# Side-chain replacements in a minibinder against shikimate kinase

The target was shikimate kinase from Pseudomonadota, an enzyme that phosphorylates shikimate in the pathway to aromatic amino acids. The site comprised several helices and neighboring loops, with hydrophobic patches set among charged side chains.

Target sequence: MRLIIIGPMASGKSVVGKKLSKRMGLDFFDTDKQIEKKAGVSISWIFDVEGEKKFREREFEELSNIINYEDSVISTGGGIILREQNRNLLKKGTCIYLETSIQTQLERTMNDKERPLLEGVDDKEETLREIAKFRNPIYESCSDIIIKESNNPNEVVDSIILNLEKRK

Starting binder, a 70-residue helical protein: SSPELEALREELIEKQLEWGSFLEMLMQYRAGFGGGAAEMEELKRLRAKYAAIKKEYQDFARFYAEQAAQ

Here is the predicted structure of the unmutated complex.
């Protein structure tokens, strides 16, 4: 059984994935952590120095390796669905989409230590809405199971397990 | 649509992917930000890069919309 968790950044994919793997007795993988481990540098370093295209190449390579493990839960980065080859790899497992609102993404990424000056304030909300317009249809098209957001990760895991039982 | 318009559409998609991916990375970086001097310099550099990527996408999206309206 291969369970793959997709959704936007701050959707709780790693927390939910880790809890789900423990509940079901499955191995747990996080594609972003595996990329960092293999590269020996942070994802921010890869984007800064190598660029987004190289990150997507590393992401595809890592997913290609991880997808071969049986009895696993795989948490993915928010952009995993952007590459067609990745979308094809996702078909090898049960793809679970964690819906997450823009407001929740903003709340989960807030950091009071970095207060923006009025000059240079980003239009984060508007920008996330544009990203969601492009990505949400792709998340939906790739998914076998869609899970509504909840601030309680145990409720999310319960909902996943219930949906998996219904598919039998 | 023409082959030229389809090539422009593909370039628009690539720019949108780069912009969206960089924003997500930056927001996650900022969420874990500890406030040290080295982190401040990295954050400033990443914010400058984000601004350039966003502007390039916005300028190209406007150009594409003008071409597609013909």
């Amino acid at each position: 059984m291969r369970l793959i968790i997709i959704g936007p950044m701050a959707s709780g994919k790693s927390v939910v994935g880790k809890k789900l793997s423990k509940r079901m007795g499955l191995d747990f993988f996080d594609t972003d952590k595996q990329i960092e481990k293999k590269a020996g540098v942070s994802i921010s370093w890869i984007f800064d120095v190598e660029g987004e295209k190289k990150f997507r190449e590393r992401e595809f390579e890592e997913l290609s390796n991880i997808i071969n493990y049986e009895d696993s839960v795989i948490s993915t980065g928010g952009g995993i669905i952007l590459r067609e080859q990745n979308r094809n790899l996702l078909k090898k497992g049960t793809c679970i989409y964690l819906e997450t609102s823009i407001q929740t993404q903003l709340e989960r990424t807030m950091n009071d230590k970095e207060r923006p000056l009025l000059e240079g304030v980003d239009d984060k909300e508007e920008t996330l809405r544009e990203i969601a317009k492009f990505r949400n249809p792709i998340y939906e098209s790739c998914s076998d199971i869609i899970i509504k957001e909840s601030n309680n990760p145990n409720e999310v895991v319960d909902s996943i397990i219930l949906n998996l039982e219904k598919r039998k | 649509s023409s082959p030229e318009l389809e090539a422009l559409r593909e370039e628009l998609i690539e720019k949108q992917l780069e912009w969206g991916s960089f924003l997500e990375m930056l927001m996650q970086y900022r969420a874990g930000f500890g406030g040290g001097a080295a982190e401040m310099e990295e954050l400033k550099r990443l914010r400058a890069k984000y601004a350039a990527i966003k502007k390039e996408y916005q300028d190209f999206a406007r150009f594409y919309a003008e071409q597609a309206a013909q």

All structures and effects on binding described here were computed, not measured. Each design was built from, and compared with, the best sequence up to that point, termed the template.

## Helix 1 and the adjoining loop

Q28K lowered predicted affinity. Binder Gln28 had rested against target Met9, whereas the lysine design could not be placed reliably on the target. A charge may have been unwelcome beside the methionine, but no dependable contacts were available to support this.

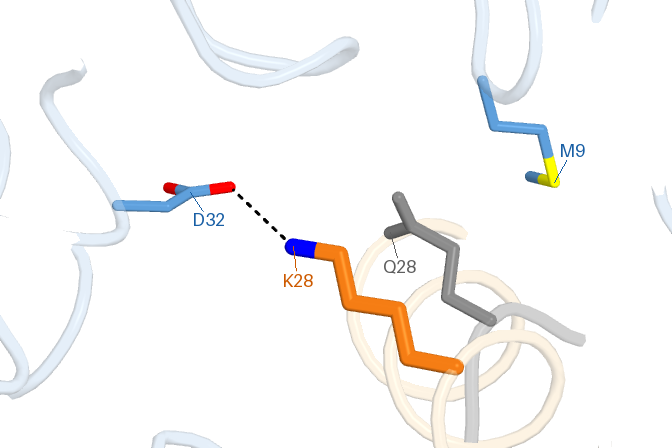
Q28K with target Met9 and Asp32, showing the old side chain in gray, the new one in orange and target residues in blue. Only one of the repeated predictions is pictured each time, with dashes for its possible hydrogen bonds; the description keeps to bonds found in a majority of the models.

R30E produced a large predicted gain. Binder Arg30 had formed a salt bridge with target Glu114 while lying near the like-charged target Lys124. Glutamate reversed the arrangement, pairing with Lys124 while lying near Glu114, and binder Lys54 gained contact with target Asp123. Complementing Lys124 apparently mattered more than complementing Glu114. This design became the template.

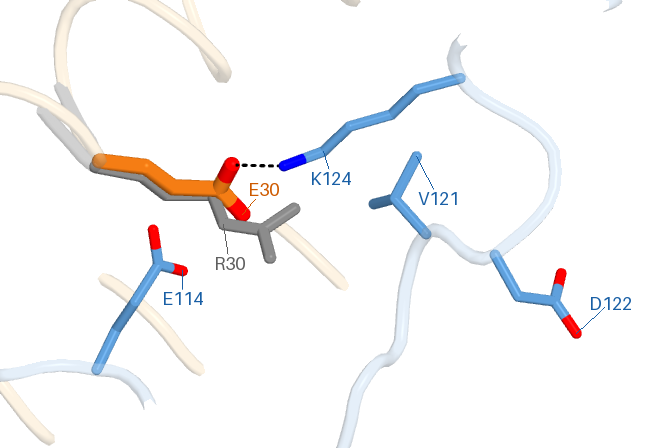
R30E with target Glu114, Val121, Asp122 and Lys124.

With M25Y, predicted affinity was much lower. Tyrosine kept the methionine's contacts with target Ser44 and Phe47, reached target Ile43 and Phe55, and hydrogen-bonded to target Asp32. However, binder Ser21 lost contact with target Glu52, and binder Glu42 its hydrogen bond to Ser44, suggesting that the ring fitted at its neighbors' expense.

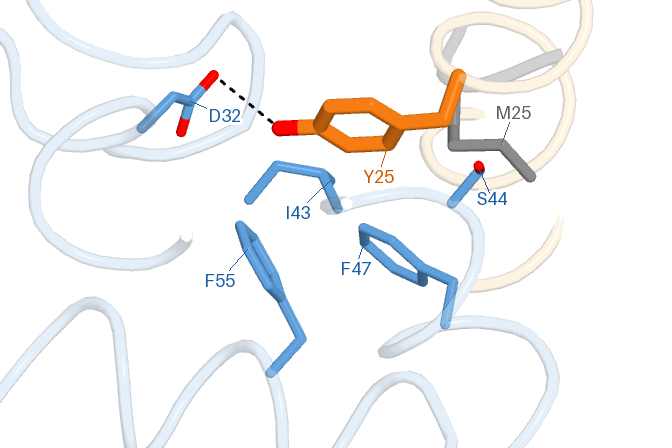
M25Y with target Asp32, Ile43, Ser44, Phe47 and Phe55.

F33L left predicted affinity essentially unchanged and was not carried forward. In the binder's loop, Phe33 had made a backbone hydrogen bond to target Asn111 and lain against target Lys113, Glu114 and Leu117. Leucine only grazed target Arg115, so those contacts seemed dispensable.

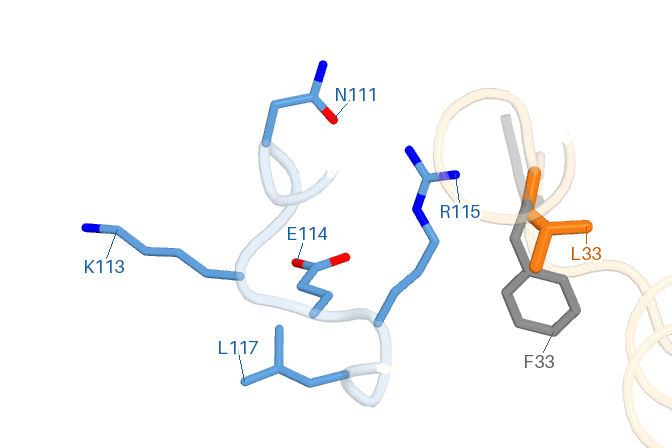
F33L with target Asn111, Lys113, Glu114, Arg115 and Leu117.

## The central interface and its flanks

R47L, on helix 2, brought a predicted loss. The arginine's salt bridge with target Glu114 gave way to a nonpolar contact with target Leu118, and binder Glu42 came close to the like-charged target Asp48. The new packing probably failed to offset the poorer electrostatics.

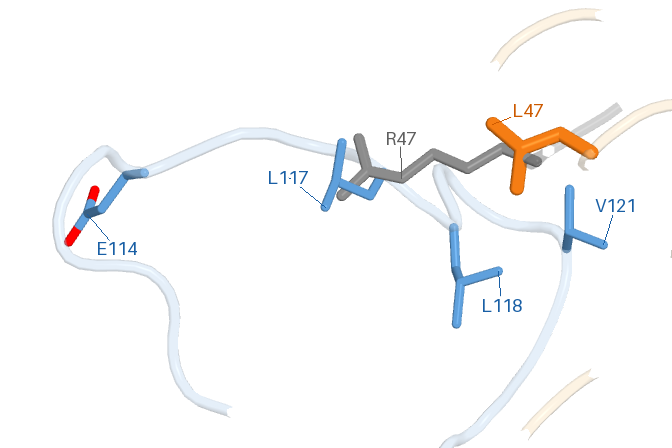
R47L with target Glu114, Leu117, Leu118 and Val121.

A large predicted loss followed M27V. Binder Met27 had extended among target Met9, Thr109, Lys124 and Leu128. The shorter, β-branched valine no longer reached Leu128, and the salt bridge from binder Glu30 to Lys124 disappeared. Methionine's length and flexibility seemed to suit this pocket.

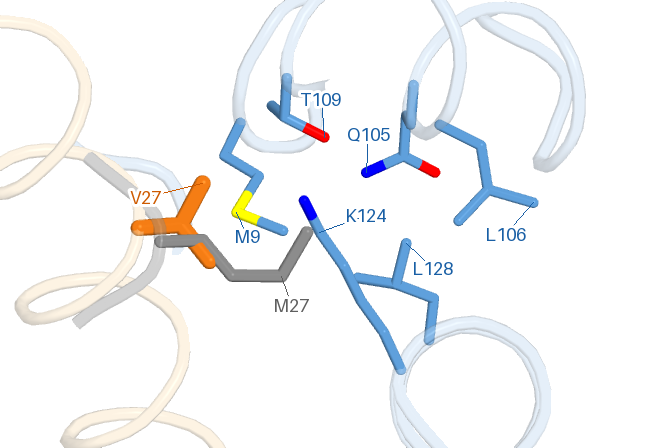
M27V with target Met9, Gln105, Leu106, Thr109, Lys124 and Leu128.

M25L sharply lowered predicted affinity. Leucine met target Ser44 and Phe47 as methionine had, but binder Ser21, Leu46 and Tyr50 lost contact with target Glu52, Asp48 and Val121, respectively. Together with M25Y, this suggested that a slender, unbranched side chain here let the surrounding interface settle.

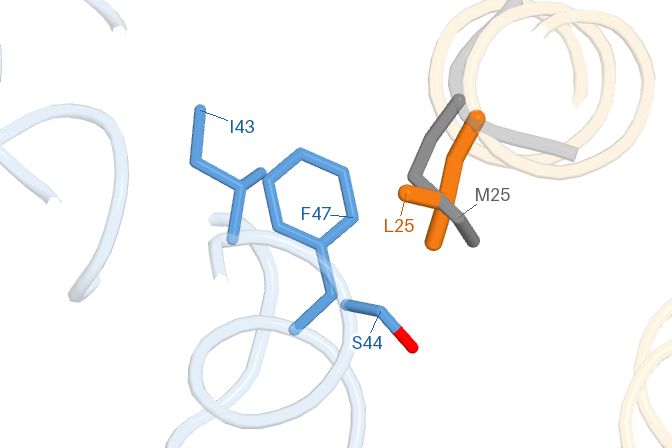
M25L with target Ile43, Ser44 and Phe47.

For S21F, the predicted loss was large. Binder Ser21 had sat against target Phe47 and Glu52 and hydrogen-bonded to target Arg56 and Arg135. Phenylalanine forfeited those bonds and lay among target Ile43, Phe47 and Phe55, while both binder helices lost contacts elsewhere. A bulky ring was probably a poor match for this polar spot.

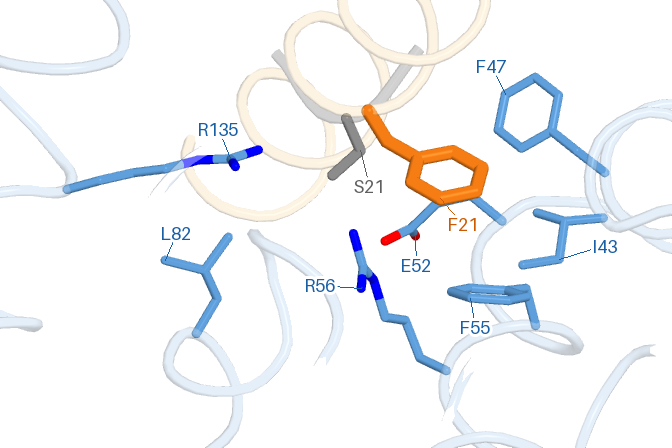
S21F with target Ile43, Phe47, Glu52, Phe55, Arg56, Leu82 and Arg135.

Predicted affinity was lower with F33E. Glutamate kept none of the phenylalanine's contacts and found no stable partner, and binder Tyr50 and Lys54 parted from target Val121 and Asp123. Because leucine had been tolerated, the likelier cause was the added charge or reduced hydrophobicity, rather than removal of the ring.

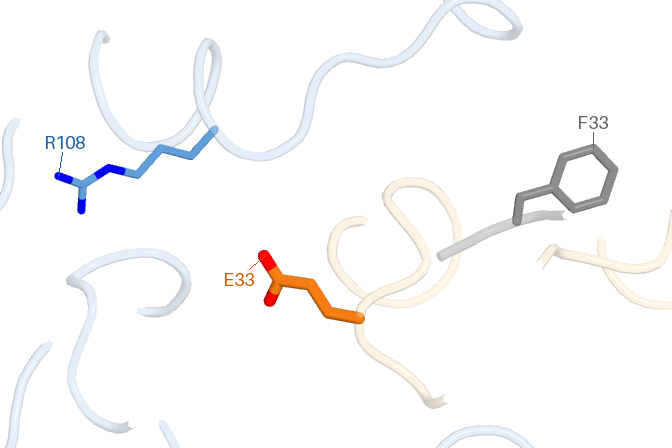
F33E with target Arg108, the old binder superimposed on the new pose.

L17P caused a large predicted loss. Binder Leu17 had covered a hydrophobic patch formed by target Leu82 and Phe134, and the proline design yielded no trustworthy binding arrangement. Proline lacks a backbone amide hydrogen and may have distorted helix 1.

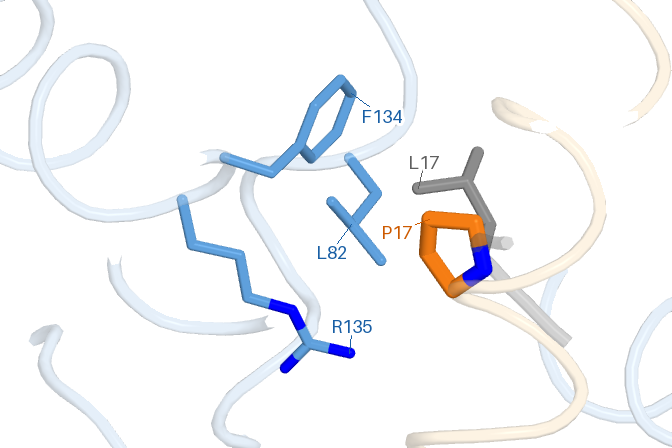
L17P superimposed on the template's pose, with target Leu82, Phe134 and Arg135.

## The rim and the amino terminus

K49W left predicted affinity far lower. Binder Lys49 had engaged target Asp48 through a salt bridge and a hydrogen bond to its backbone. Tryptophan leaned on target Phe47 and Asp48 but supplied neither interaction, and binder Glu42 lost its bond to target Ser44. This acidic edge appeared to favor a positive partner.

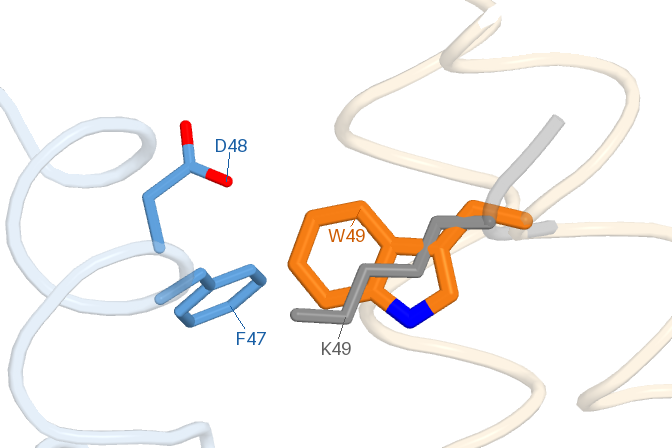
K49W with target Phe47 and Asp48.

The replacement W19N gave a large predicted loss. The broad indole of binder Trp19 had lain across target Thr127 and Glu130, whereas asparagine scarcely reached Thr127. Binder Ser21, Leu46 and Tyr50 also lost contacts, so the ring may have helped to seat both helices.

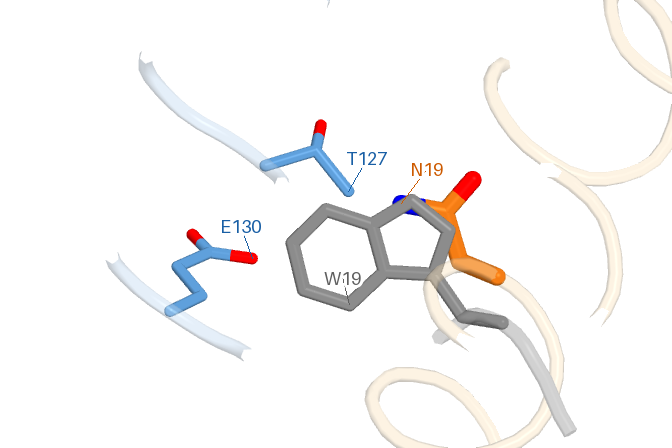
W19N with target Thr127 and Glu130.

S1G made no appreciable difference to predicted affinity, and the template was retained. Neither serine nor glycine at the binder's amino terminus touched the target consistently.

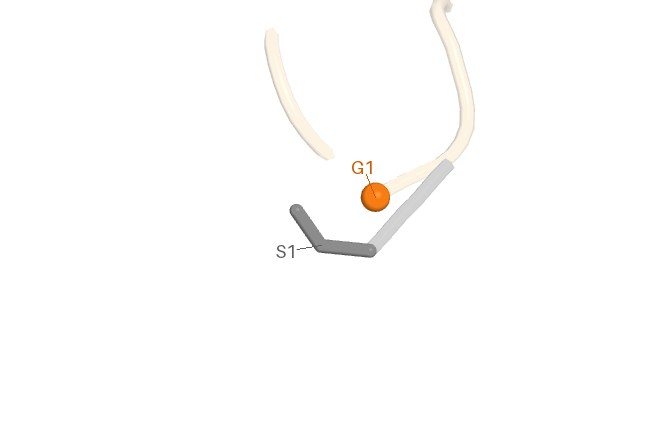
S1G, with no target residue near enough to be drawn.

L43N resulted in a predicted loss. Both side chains touched target Leu117, so the contacts alone did not explain it. A polar amide was plausibly a poorer partner for that hydrophobic residue.

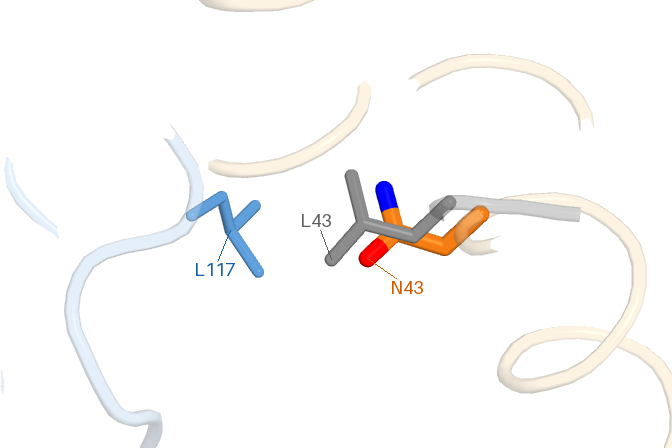
L43N with target Leu117.

Predicted affinity fell with L46M. Binder Leu46 had abutted target Asp48, whereas methionine only brushed target Ser44, which lost its hydrogen bond to binder Glu42. In contrast to position 25, this position seemed to prefer leucine's compact, branched shape.

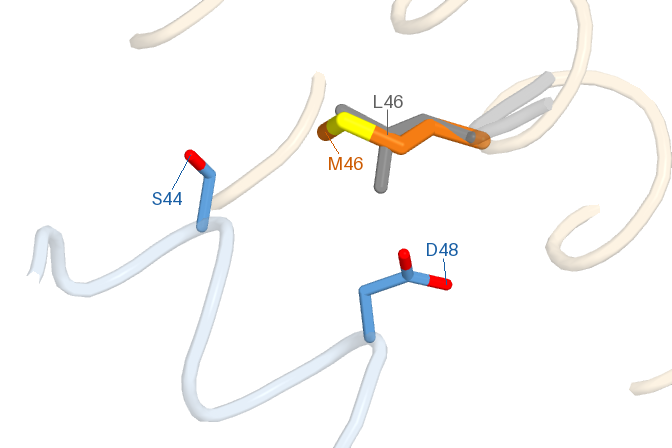
L46M with target Ser44 and Asp48.

## Nonpolar contacts along helix 1

L17I raised predicted affinity. Isoleucine preserved the leucine's contacts with target Leu82 and Phe134, and binder Ile13 also came to rest on Phe134, although binder Ser21 and Tyr50 lost contact with target Glu52 and Val121. Better coverage of the hydrophobic patch may have outweighed those losses. This design became the template.

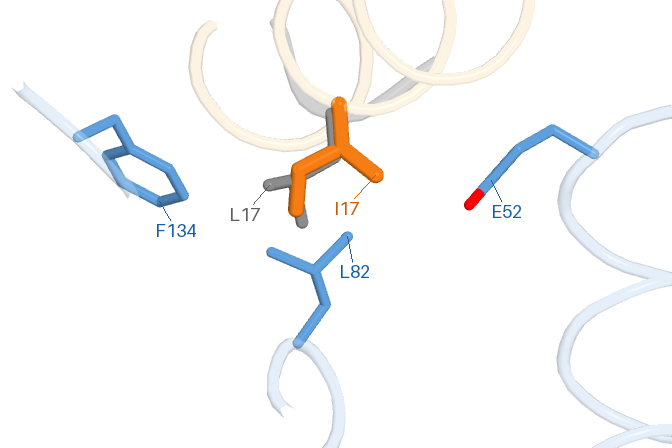
L17I with target Glu52, Leu82 and Phe134.

L23A yielded a predicted gain and was carried forward. Binder Leu23 had pressed against target Lys124 and Thr127, whereas alanine only skimmed target Val121, Thr127 and Ile131. Binder Trp19 now reached Ile131, and binder Ser21 regained target Glu52 while losing its bond to target Arg135. Binder Met27 lost contact with target Thr109. Removing bulk possibly let neighboring side chains fit more closely.

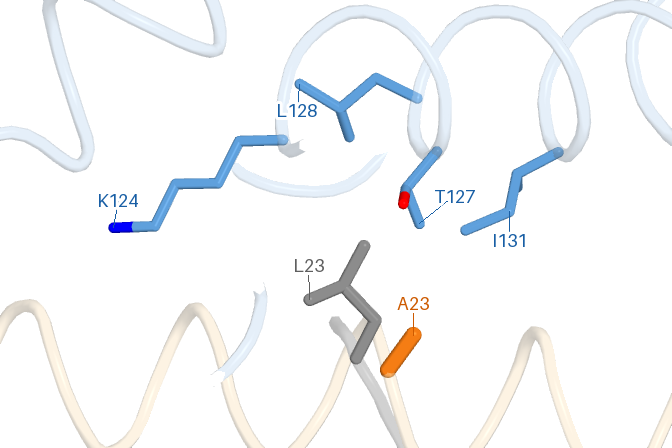
L23A with target Lys124, Thr127, Leu128 and Ile131.

## The interface as a whole

The best design overall was R30E+L17I+L23A, which had a confidently modelled interface and much higher predicted affinity than the starting binder.

Final sequence: SSPELEALREELIEKQIEWGSFAEMLMQYEAGFGGGAAEMEELKRLRAKYAAIKKEYQDFARFYAEQAAQ

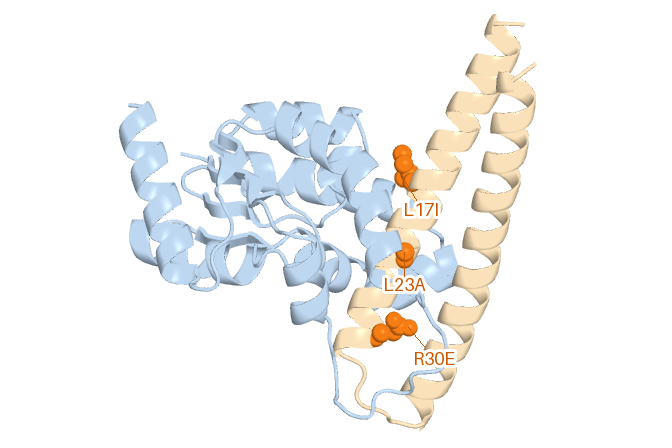
The final complex, with the target in pale blue, the binder in pale orange and the side chains of R30E+L17I+L23A as orange spheres.

The predictions favored an interface carried mainly by binder helix 1. Its preferred nonpolar residues were isoleucine at 17 for target Leu82 and Phe134, tryptophan at 19 for target Thr127, Glu130 and Ile131, and flexible methionines at 25 for target Phe47 and at 27 for target Met9 and Leu128. Small residues were favored between them, with a hydrogen-bonding serine at 21 and alanine at 23. Further along, neutral glutamine was preferred at 28, and an acidic side chain at 30 opposite target Lys124.

On binder helix 2, the predictions favored leucines at 43 and 46, arginine at 47, and lysine at 49 facing target Asp48. Elsewhere, glycine at 1 and leucine at 33 were tolerated. The changes to avoid, as modelled, were proline at 17, bulk at 21, a ring or branch at 25, shorter side chains at 19 and 27, lysine at 28, glutamate at 33, and hydrophobic replacements for the basic residues at 47 and 49.